# Tuning a minibinder against a cupin protein

The target is a cupin type-2 domain-containing protein from Gluconobacter wancherniae: MRALFVSIVALSAPALAHAQHLDASKVSVIHPKSGVDMQELLGQGAALNSARQSIARFSIAPGTEYPESYNRASEEIFIVIAGRGTVWLDGKAQSLNTGDLVKIAPGVRHKVRADANVALSFYAISAPPFRPDDYVQTH

The starting binder has 66 residues: MTEEERRERLEEQKAFFSEFYEQRKENIAAMIEEAENEEEREEYLQLLQFYPWEYEQFLKDLEEEQ

Computed backbone of the complex, before any changes:
Amino acid sequence: MRALFVSIVALSAPALAHAQHLDASKVSVIHPKSGVDMQELLGQGAALNSARQSIARFSIAPGTEYPESYNRASEEIFIVIAGRGTVWLDGKAQSLNTGDLVKIAPGVRHKVRADANVALSFYAISAPPFRPDDYVQTH
Amino acid sequence: MTEEERRERLEEQKAFFSEFYEQRKENIAAMIEEAENEEEREEYLQLLQFYPWEYEQFLKDLEEEQ
Repeated sequence: MRALFVSIVALSAPALAHAQHLDASKVSVIHPKSGVDMQELLGQGAALNSARQSIARFSIAPGTEYPESYNRASEEIFIVIAGRGTVWLDGKAQSLNTGDLVKIAPGVRHKVRADANVALSFYAISAPPFRPDDYVQTH
Repeated sequence: MTEEERRERLEEQKAFFSEFYEQRKENIAAMIEEAENEEEREEYLQLLQFYPWEYEQFLKDLEEEQ
């Protein structure tokens, strides 16, 4: 008659299709390269689901450089949330300080480096959302 | 850049995109289980089926670019 076992499946912190709030501390960190931490916070199939843009949070260890790349279609924006560093836009260097914004049009080559003595953290916003096939590493 | 350096960059990129793909797949699976109606469920199922194919094409393209 009645049963028996109800299997209890422990859920990892899944992305909810209609979630409107995110505790970013619960989002797994992934690693584009040694010394670079990334969390994908918003995007199609990300922790906050969106088809209109993506948002990732980067943390770059002191003295570490993220290699040069460009996006084929997406406009990308950096918002510096902590630390200091340098961004190169088509080879032209620009200092980065907390609170700075960077707008990166499609096709613009960019790379970023944290200062030697302090980590650099920023949000990267892309519209349309980041896709692997839109990303081209150049250097 | 040496051929060895190029190969190391390729392996690093493959590892990163593998992490990226696996996280997305897990998230989409959760979205399917929590879908509010059949239209949403079908949309997410299509998205889930597309990602393995996209990742395989990306890896092929990445290995062929030299």

The target's site includes strand residues Met38, Glu40 and Tyr135, helical Pro132 and Asp133, and loops carrying Leu16, Ile30, Gly45 and Phe130. Every structure and binding outcome here is a computed prediction, not a measurement. Below, residues are the binder's unless marked as the target's, and the incumbent is the best design so far.

## 1. Positions 13, 19, 23 and 24

The starting design has no reliable pose, so its contacts are unknown. What happens to binding with Gln13 to Glu, Glu19 to Gln, Gln23 to Arg and Arg24 to Lys?

Predicted binding stays put, as does the incumbent. The candidate does settle into a pose, with Lys24 forming a salt bridge to target Glu40 and Gln19 hydrogen-bonding to target His31's backbone.

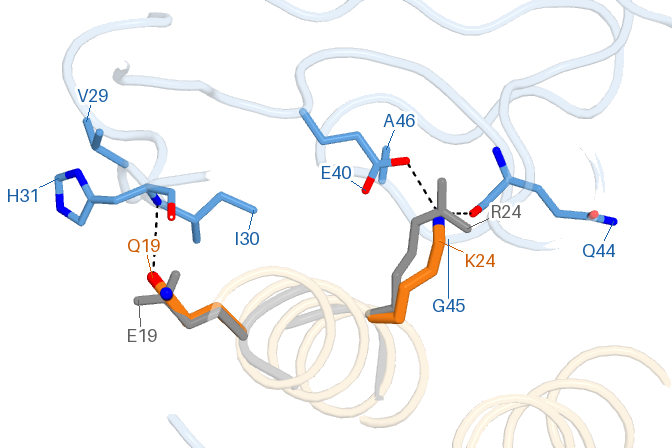
Arg24 to Lys and Glu19 to Gln near target Ile30, His31 and Glu40, with old side chains gray, new ones orange and target residues blue. These views use one predicted model apiece and draw its polar contacts as dashes; the text goes by what most predictions agree on, which may be fewer bonds.

## 2. Position 20

Would you expect Phe20 to Leu, still with no contacts to go on, to destabilise the complex?

No, the complex is predicted to be stabilised, and Leu20 is kept. It nestles against target Ile30, Glu40 and Phe130, where a smaller hydrophobic side chain may fit better than a ring.

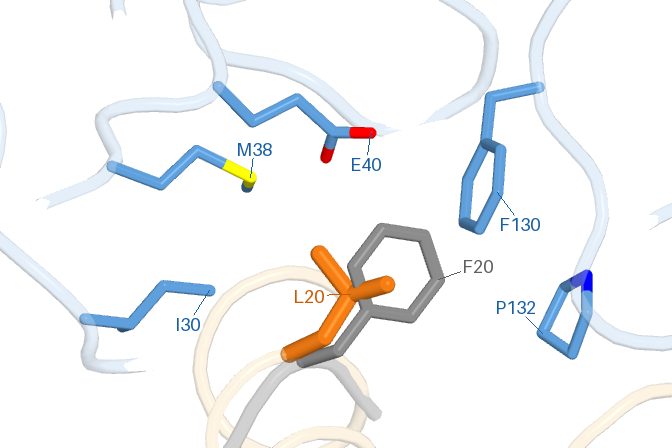
Phe20 to Leu among target Ile30, Glu40 and Phe130.

## 3. Positions 9, 24, 33 and 54

Arg9 lies against target Gln137 and His139, Arg24 pairs with target Glu40, Glu33 has no steady partner, and Glu54 sits near the like-charged target Asp133. Would Arg9 to Leu, Arg24 to His, Glu33 to Gln and Glu54 to Ile improve our hit?

No, the prediction is a setback, without a dependable pose. Shorter, mostly neutral histidine probably cannot sustain the salt bridge, though the other replacements may contribute.

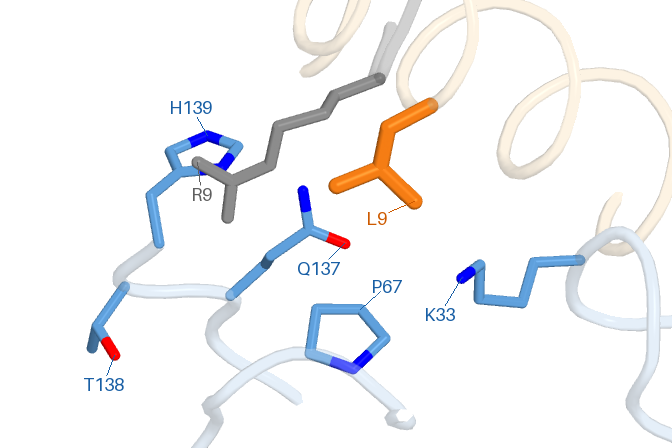
Arg9 to Leu beside target Gln137, Thr138 and His139.

## 4. Positions 17, 23, 34 and 40

Phe17 rests on target Phe130, Pro132 and Tyr135, and Glu34 grazes target Leu16 and Ala17. Gln23 and Glu40 hydrogen-bond to target Ser28 and His18, respectively. Would you agree that Phe17 to Leu, Gln23 to Asn, Glu34 to Tyr and Glu40 to Asn make a better binder?

Predicted binding is about equal, so nothing is kept. The pose shifts and Leu17 retains only target Pro132, but new contacts, including Asn23 on target Ile30, may compensate.

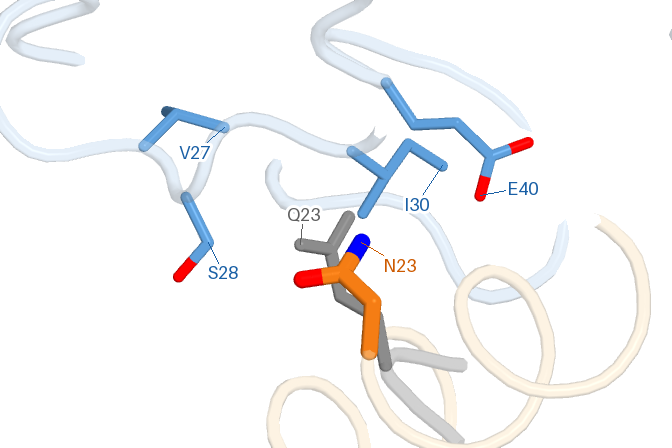
Gln23 to Asn near target Ser28 and Ile30.

## 5. Positions 1, 13, 27 and 31

Met1 touches target His139, and Gln13 skims target Tyr135 and Gln137. Asn27 hydrogen-bonds to target Gly45's backbone, while Met31 covers target Leu16, Ala17 and Asn49. How does binding respond to Met1 to Ser, Gln13 to Leu, Asn27 to Ala and Met31 to Lys?

It is predicted to fall sharply, and no reliable pose remains. Alanine cannot make Asn27's side-chain bond, and lysine brings charge to a largely greasy patch; either could matter.

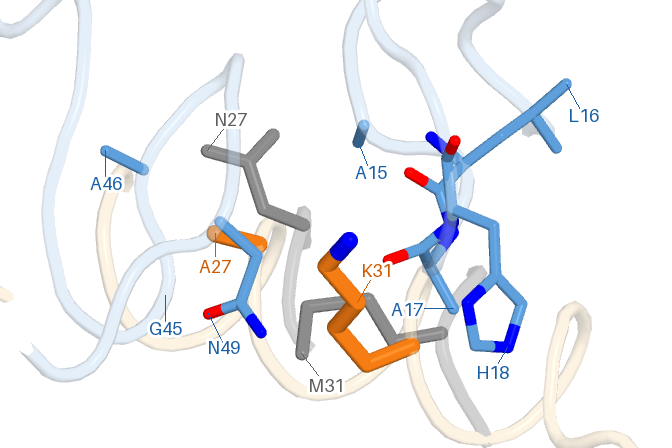
Met31 to Lys and Asn27 to Ala, laid onto the earlier pose near target Leu16, Ala17 and Gly45.

## 6. Positions 19 and 51

Glu19 leans on target Ile30 and hydrogen-bonds to target His31's backbone, while Tyr51 has no steady contact. Would Glu19 to Gln with Tyr51 to Asn destabilise the complex?

No, modelled stability rises, and both are carried forward. Gln19 keeps the same partners and Asn51 finds none, so the contacts do not explain the gain.

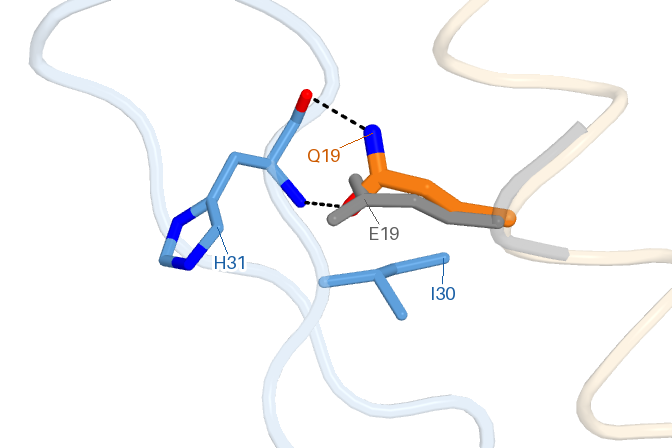
Glu19 to Gln beside target Ile30 and His31.

## 7. Positions 23 and 40

Gln23 hydrogen-bonds to target Ser28's backbone, and Glu40 to target His18. Would swapping in Gln23 to Val and Glu40 to Pro improve on the incumbent?

No, this is a predicted step back. Both bonds vanish, although Val23 still touches target Ser28. Candidate 4 lost them without penalty, so the likelier problem is that valine and proline suit these helices poorly.

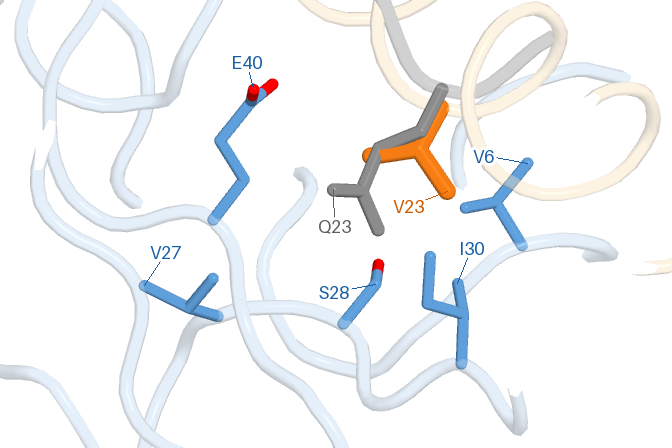
Gln23 to Val near target Ser28 and Ile30.

## 8. Positions 19, 23, 24 and 47

Gln19 and Gln23 bond to the target's backbone, Arg24 pairs with target Glu40, and Leu47 meets target Gln44. Do Gln19 to Phe, Gln23 to Asn, Arg24 to Glu and Leu47 to His make a better binder?

No, predicted binding is far worse, with no trustworthy pose. The leading suspect among the four is Glu24, which would turn attraction to target Glu40 into repulsion.

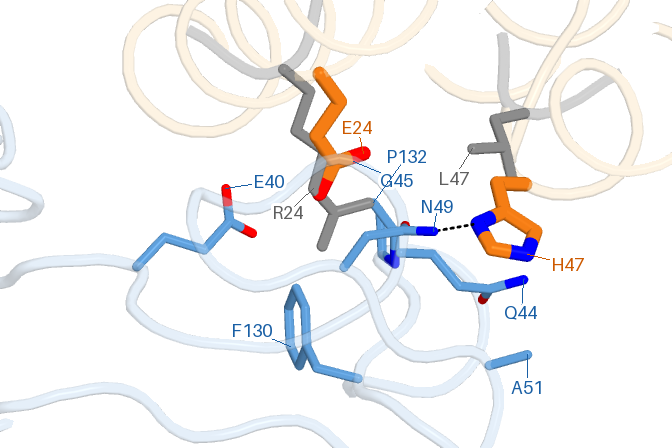
Arg24 to Glu and Leu47 to His near target Glu40, Gln44 and Gly45.

## 9. Positions 23, 30, 40 and 58

Gln23 and Glu40 still bond to target Ser28 and His18. Ala30 brushes target Leu16, and Phe58 has no steady partner. Where does binding go with Gln23 to Arg, Ala30 to Ser, Glu40 to Gln and Phe58 to Lys?

It likely goes up, and this becomes the incumbent. Lys58 lies against target Pro132 and hydrogen-bonds to the backbone of target Pro132 and Tyr135. Since the other three lose contact, this new anchor is the plausible source.

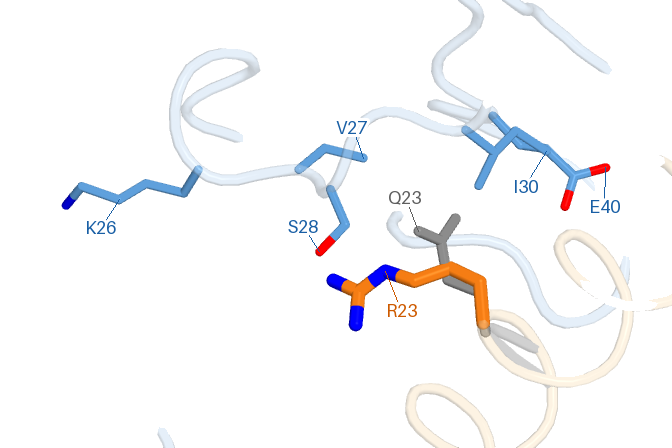
Gln23 to Arg near target Ser28 and Ile30.

## 10. Positions 16, 23, 24 and 36

Phe16 sits on target Ile30, Pro32 and Met38, and Arg24 holds target Glu40. Arg23 grazes target Ser28, and Glu36 target Ala17 and His18. Would you expect Phe16 to Lys, Arg23 to Gln, Arg24 to Asp and Glu36 to Asn to destabilise the complex?

Yes, severely in the prediction, leaving no credible pose. An acid again confronts target Glu40, and lysine replaces a ring on a hydrophobic surface. Both probably hurt.

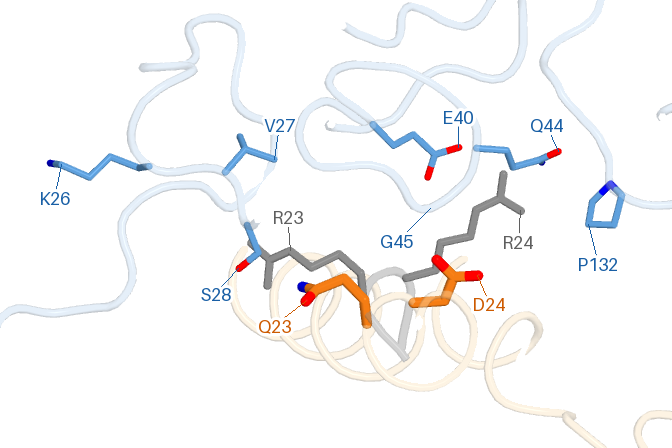
Arg24 to Asp and Arg23 to Gln, laid onto the earlier pose near target Ser28 and Glu40.

## 11. Positions 9, 13, 24 and 54

Arg9 and Gln13 touch target Gln137, Arg24 pairs with target Glu40, and Glu54 rests on target Pro132 near target Asp133. Would Arg9 to Glu, Gln13 to Glu, Arg24 to Lys and Glu54 to Leu improve our hit?

Yes, a predicted improvement, and all four stay. Glu9 hydrogen-bonds to target His139, Lys24 preserves the salt bridge, and Leu54 packs against target Arg131 and Pro132. Removing the acid near target Asp133 may help, though candidate 3 did so too and lost ground, so context matters.

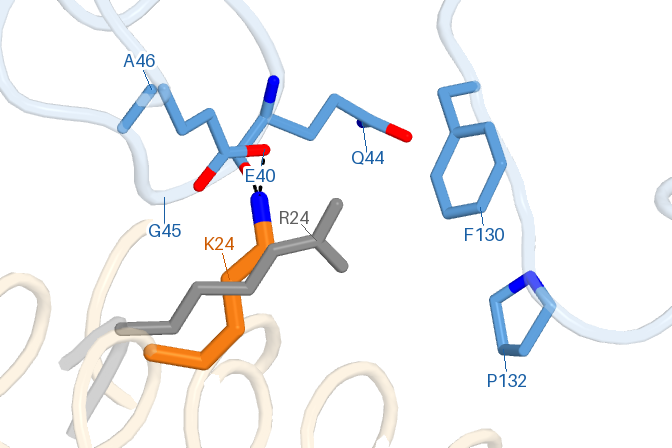
Arg24 to Lys beside target Glu40, Gln44 and Gly45.

## 12. Positions 17 and 47

Phe17 spans target Phe130, Pro132 and Tyr135, while Leu47 only skims target Gln44, Gly45 and Asn49. Would you accept the claim that Phe17 to Asn with Leu47 to Val binds better?

The prediction says it binds far worse. Asn17 scarcely reaches target Pro132, and Val47 just brushes target Gly45. Leucine was tolerated at 17 in candidate 4, which suggests this patch needs hydrophobic bulk, if not necessarily a ring.

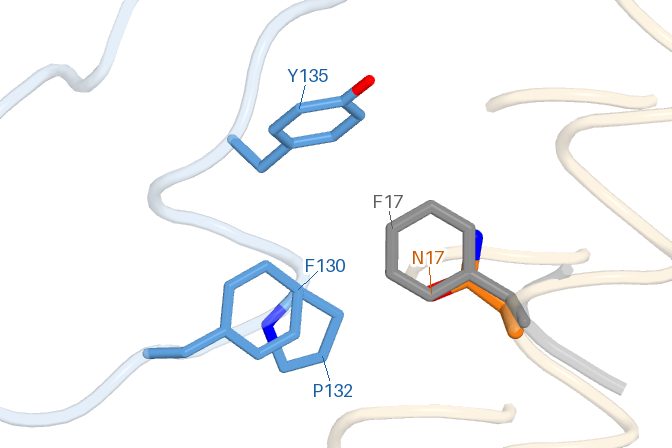
Phe17 to Asn facing target Phe130, Pro132 and Tyr135.

## 13. Position 47

Leu47 has only those glancing contacts. What happens to binding with Leu47 to Gln alone?

It likely holds steady, and Leu47 remains. Gln47 touches target Leu16 instead, while contacts elsewhere come and go. This position apparently need not be hydrophobic.

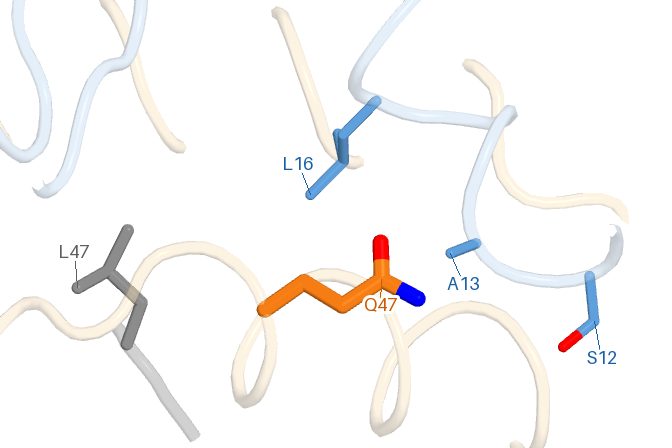
Leu47 to Gln near target Leu16, with the old binder laid onto the new pose.

## 14. Positions 22, 34, 46 and 52

Glu34 grazes target Leu16, while Glu22, Gln46 and Pro52 have no steady target contact. Would Glu22 to Ala, Glu34 to Asn, Gln46 to Ala and Pro52 to Ala destabilise the complex?

No, the complex is likely stabilised, and the candidate takes over. Asn34 meets target Ala15, and Ser30 and Met31 settle onto target Leu16. The alanines stay off the target but may firm up the helices, especially where one replaces proline.

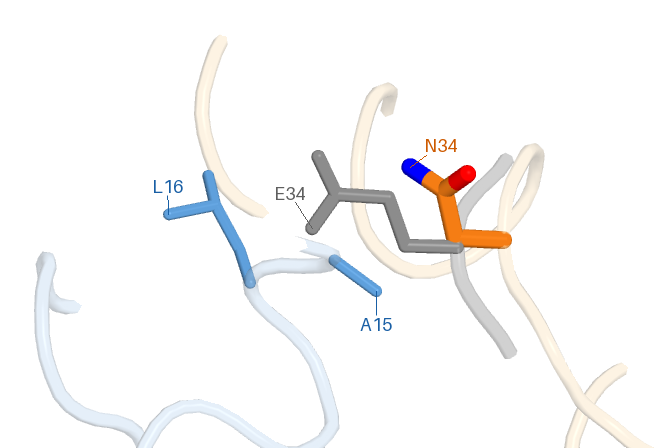
Glu34 to Asn beside target Ala15 and Leu16.

## 15. Positions 23, 24, 30 and 40

Arg23 lies on target Ser28 and Ile30, Lys24 pairs with target Glu40, Ser30 touches target Leu16, and Gln40 now bonds to target His18. Would Arg23 to Gln, Lys24 to Arg, Ser30 to Ala and Gln40 to Ser improve on the incumbent?

No, it is a predicted lateral move, and none is kept. Ser40 loses its bond, Gln23 gains one to target Ser28, and Arg24 maintains the salt bridge, suggesting that either long, basic side chain serves.

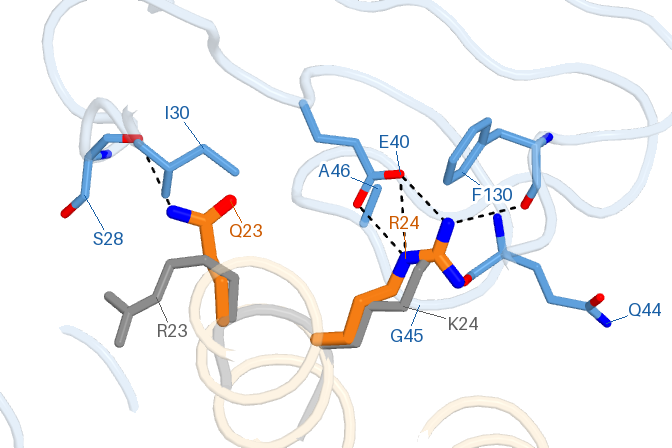
Lys24 to Arg and Arg23 to Gln near target Ser28, Ile30 and Glu40.

## 16. Position 3

Glu3 makes no steady contact with the target. Does Glu3 to Pro make a better binder?

No, modelled binding is about equal, and Glu3 stays. Pro3 also sits clear of the target, and a helix's first turn usually accommodates proline.

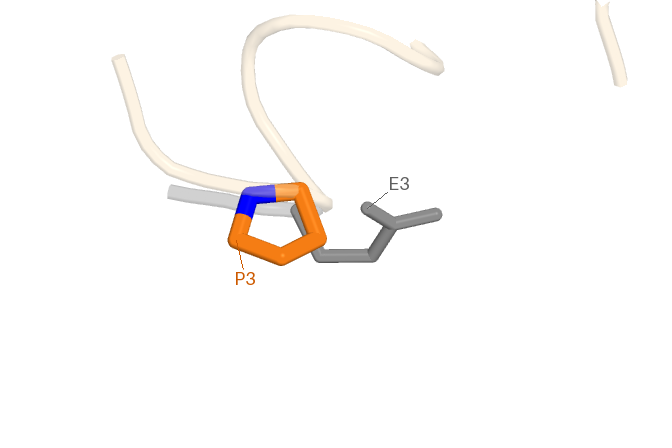
Glu3 to Pro, with no target residue close enough to draw.

## What the predictions favor

The best design is candidate 14, which carries the replacements from candidates 2, 6, 9 and 11 along with its own. It has a confident modelled interface and is predicted to bind far better than the start.

Its sequence is: MTEEERREELEEEKAFFSQLYARKKENIASMIENAENEEQREEYLALLQFNAWLYEQKLKDLEEEQ

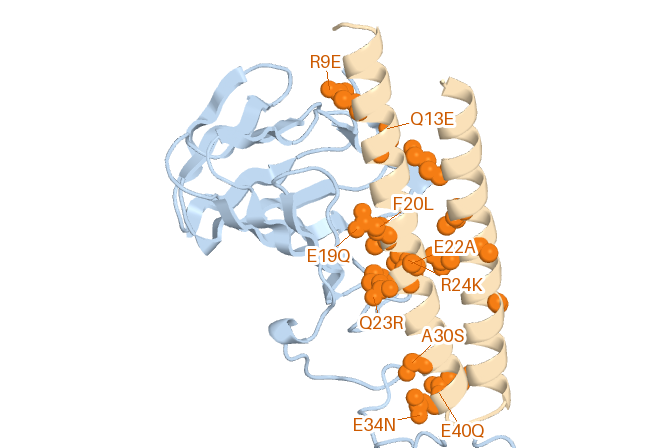
The final complex, with the target pale blue, the binder pale orange and side chains that differ from the start as orange spheres.

The predictions favor a hydrophobic stripe on the first helix: Phe16 on target Ile30, Pro32 and Met38, Phe17 on target Phe130, Pro132 and Tyr135, and Leu20 between target Ile30 and Phe130. Further along, Met31 covers target Leu16 and Ala17.

Around that stripe, they favor lysine or arginine at 24 to pair with target Glu40, with Gln19 and Asn27 bonding to the target's backbone. On the second helix, Leu54 and Lys58 gather around target Pro132, the lysine adding backbone hydrogen bonds.

Positions 3 and 47 have some latitude, as do 23 and 40 apart from the valine and proline pairing. The replacements to avoid, judging from candidates with several changes at once, are an acid or histidine at 24 and polar or charged side chains at 16, 17 or 31.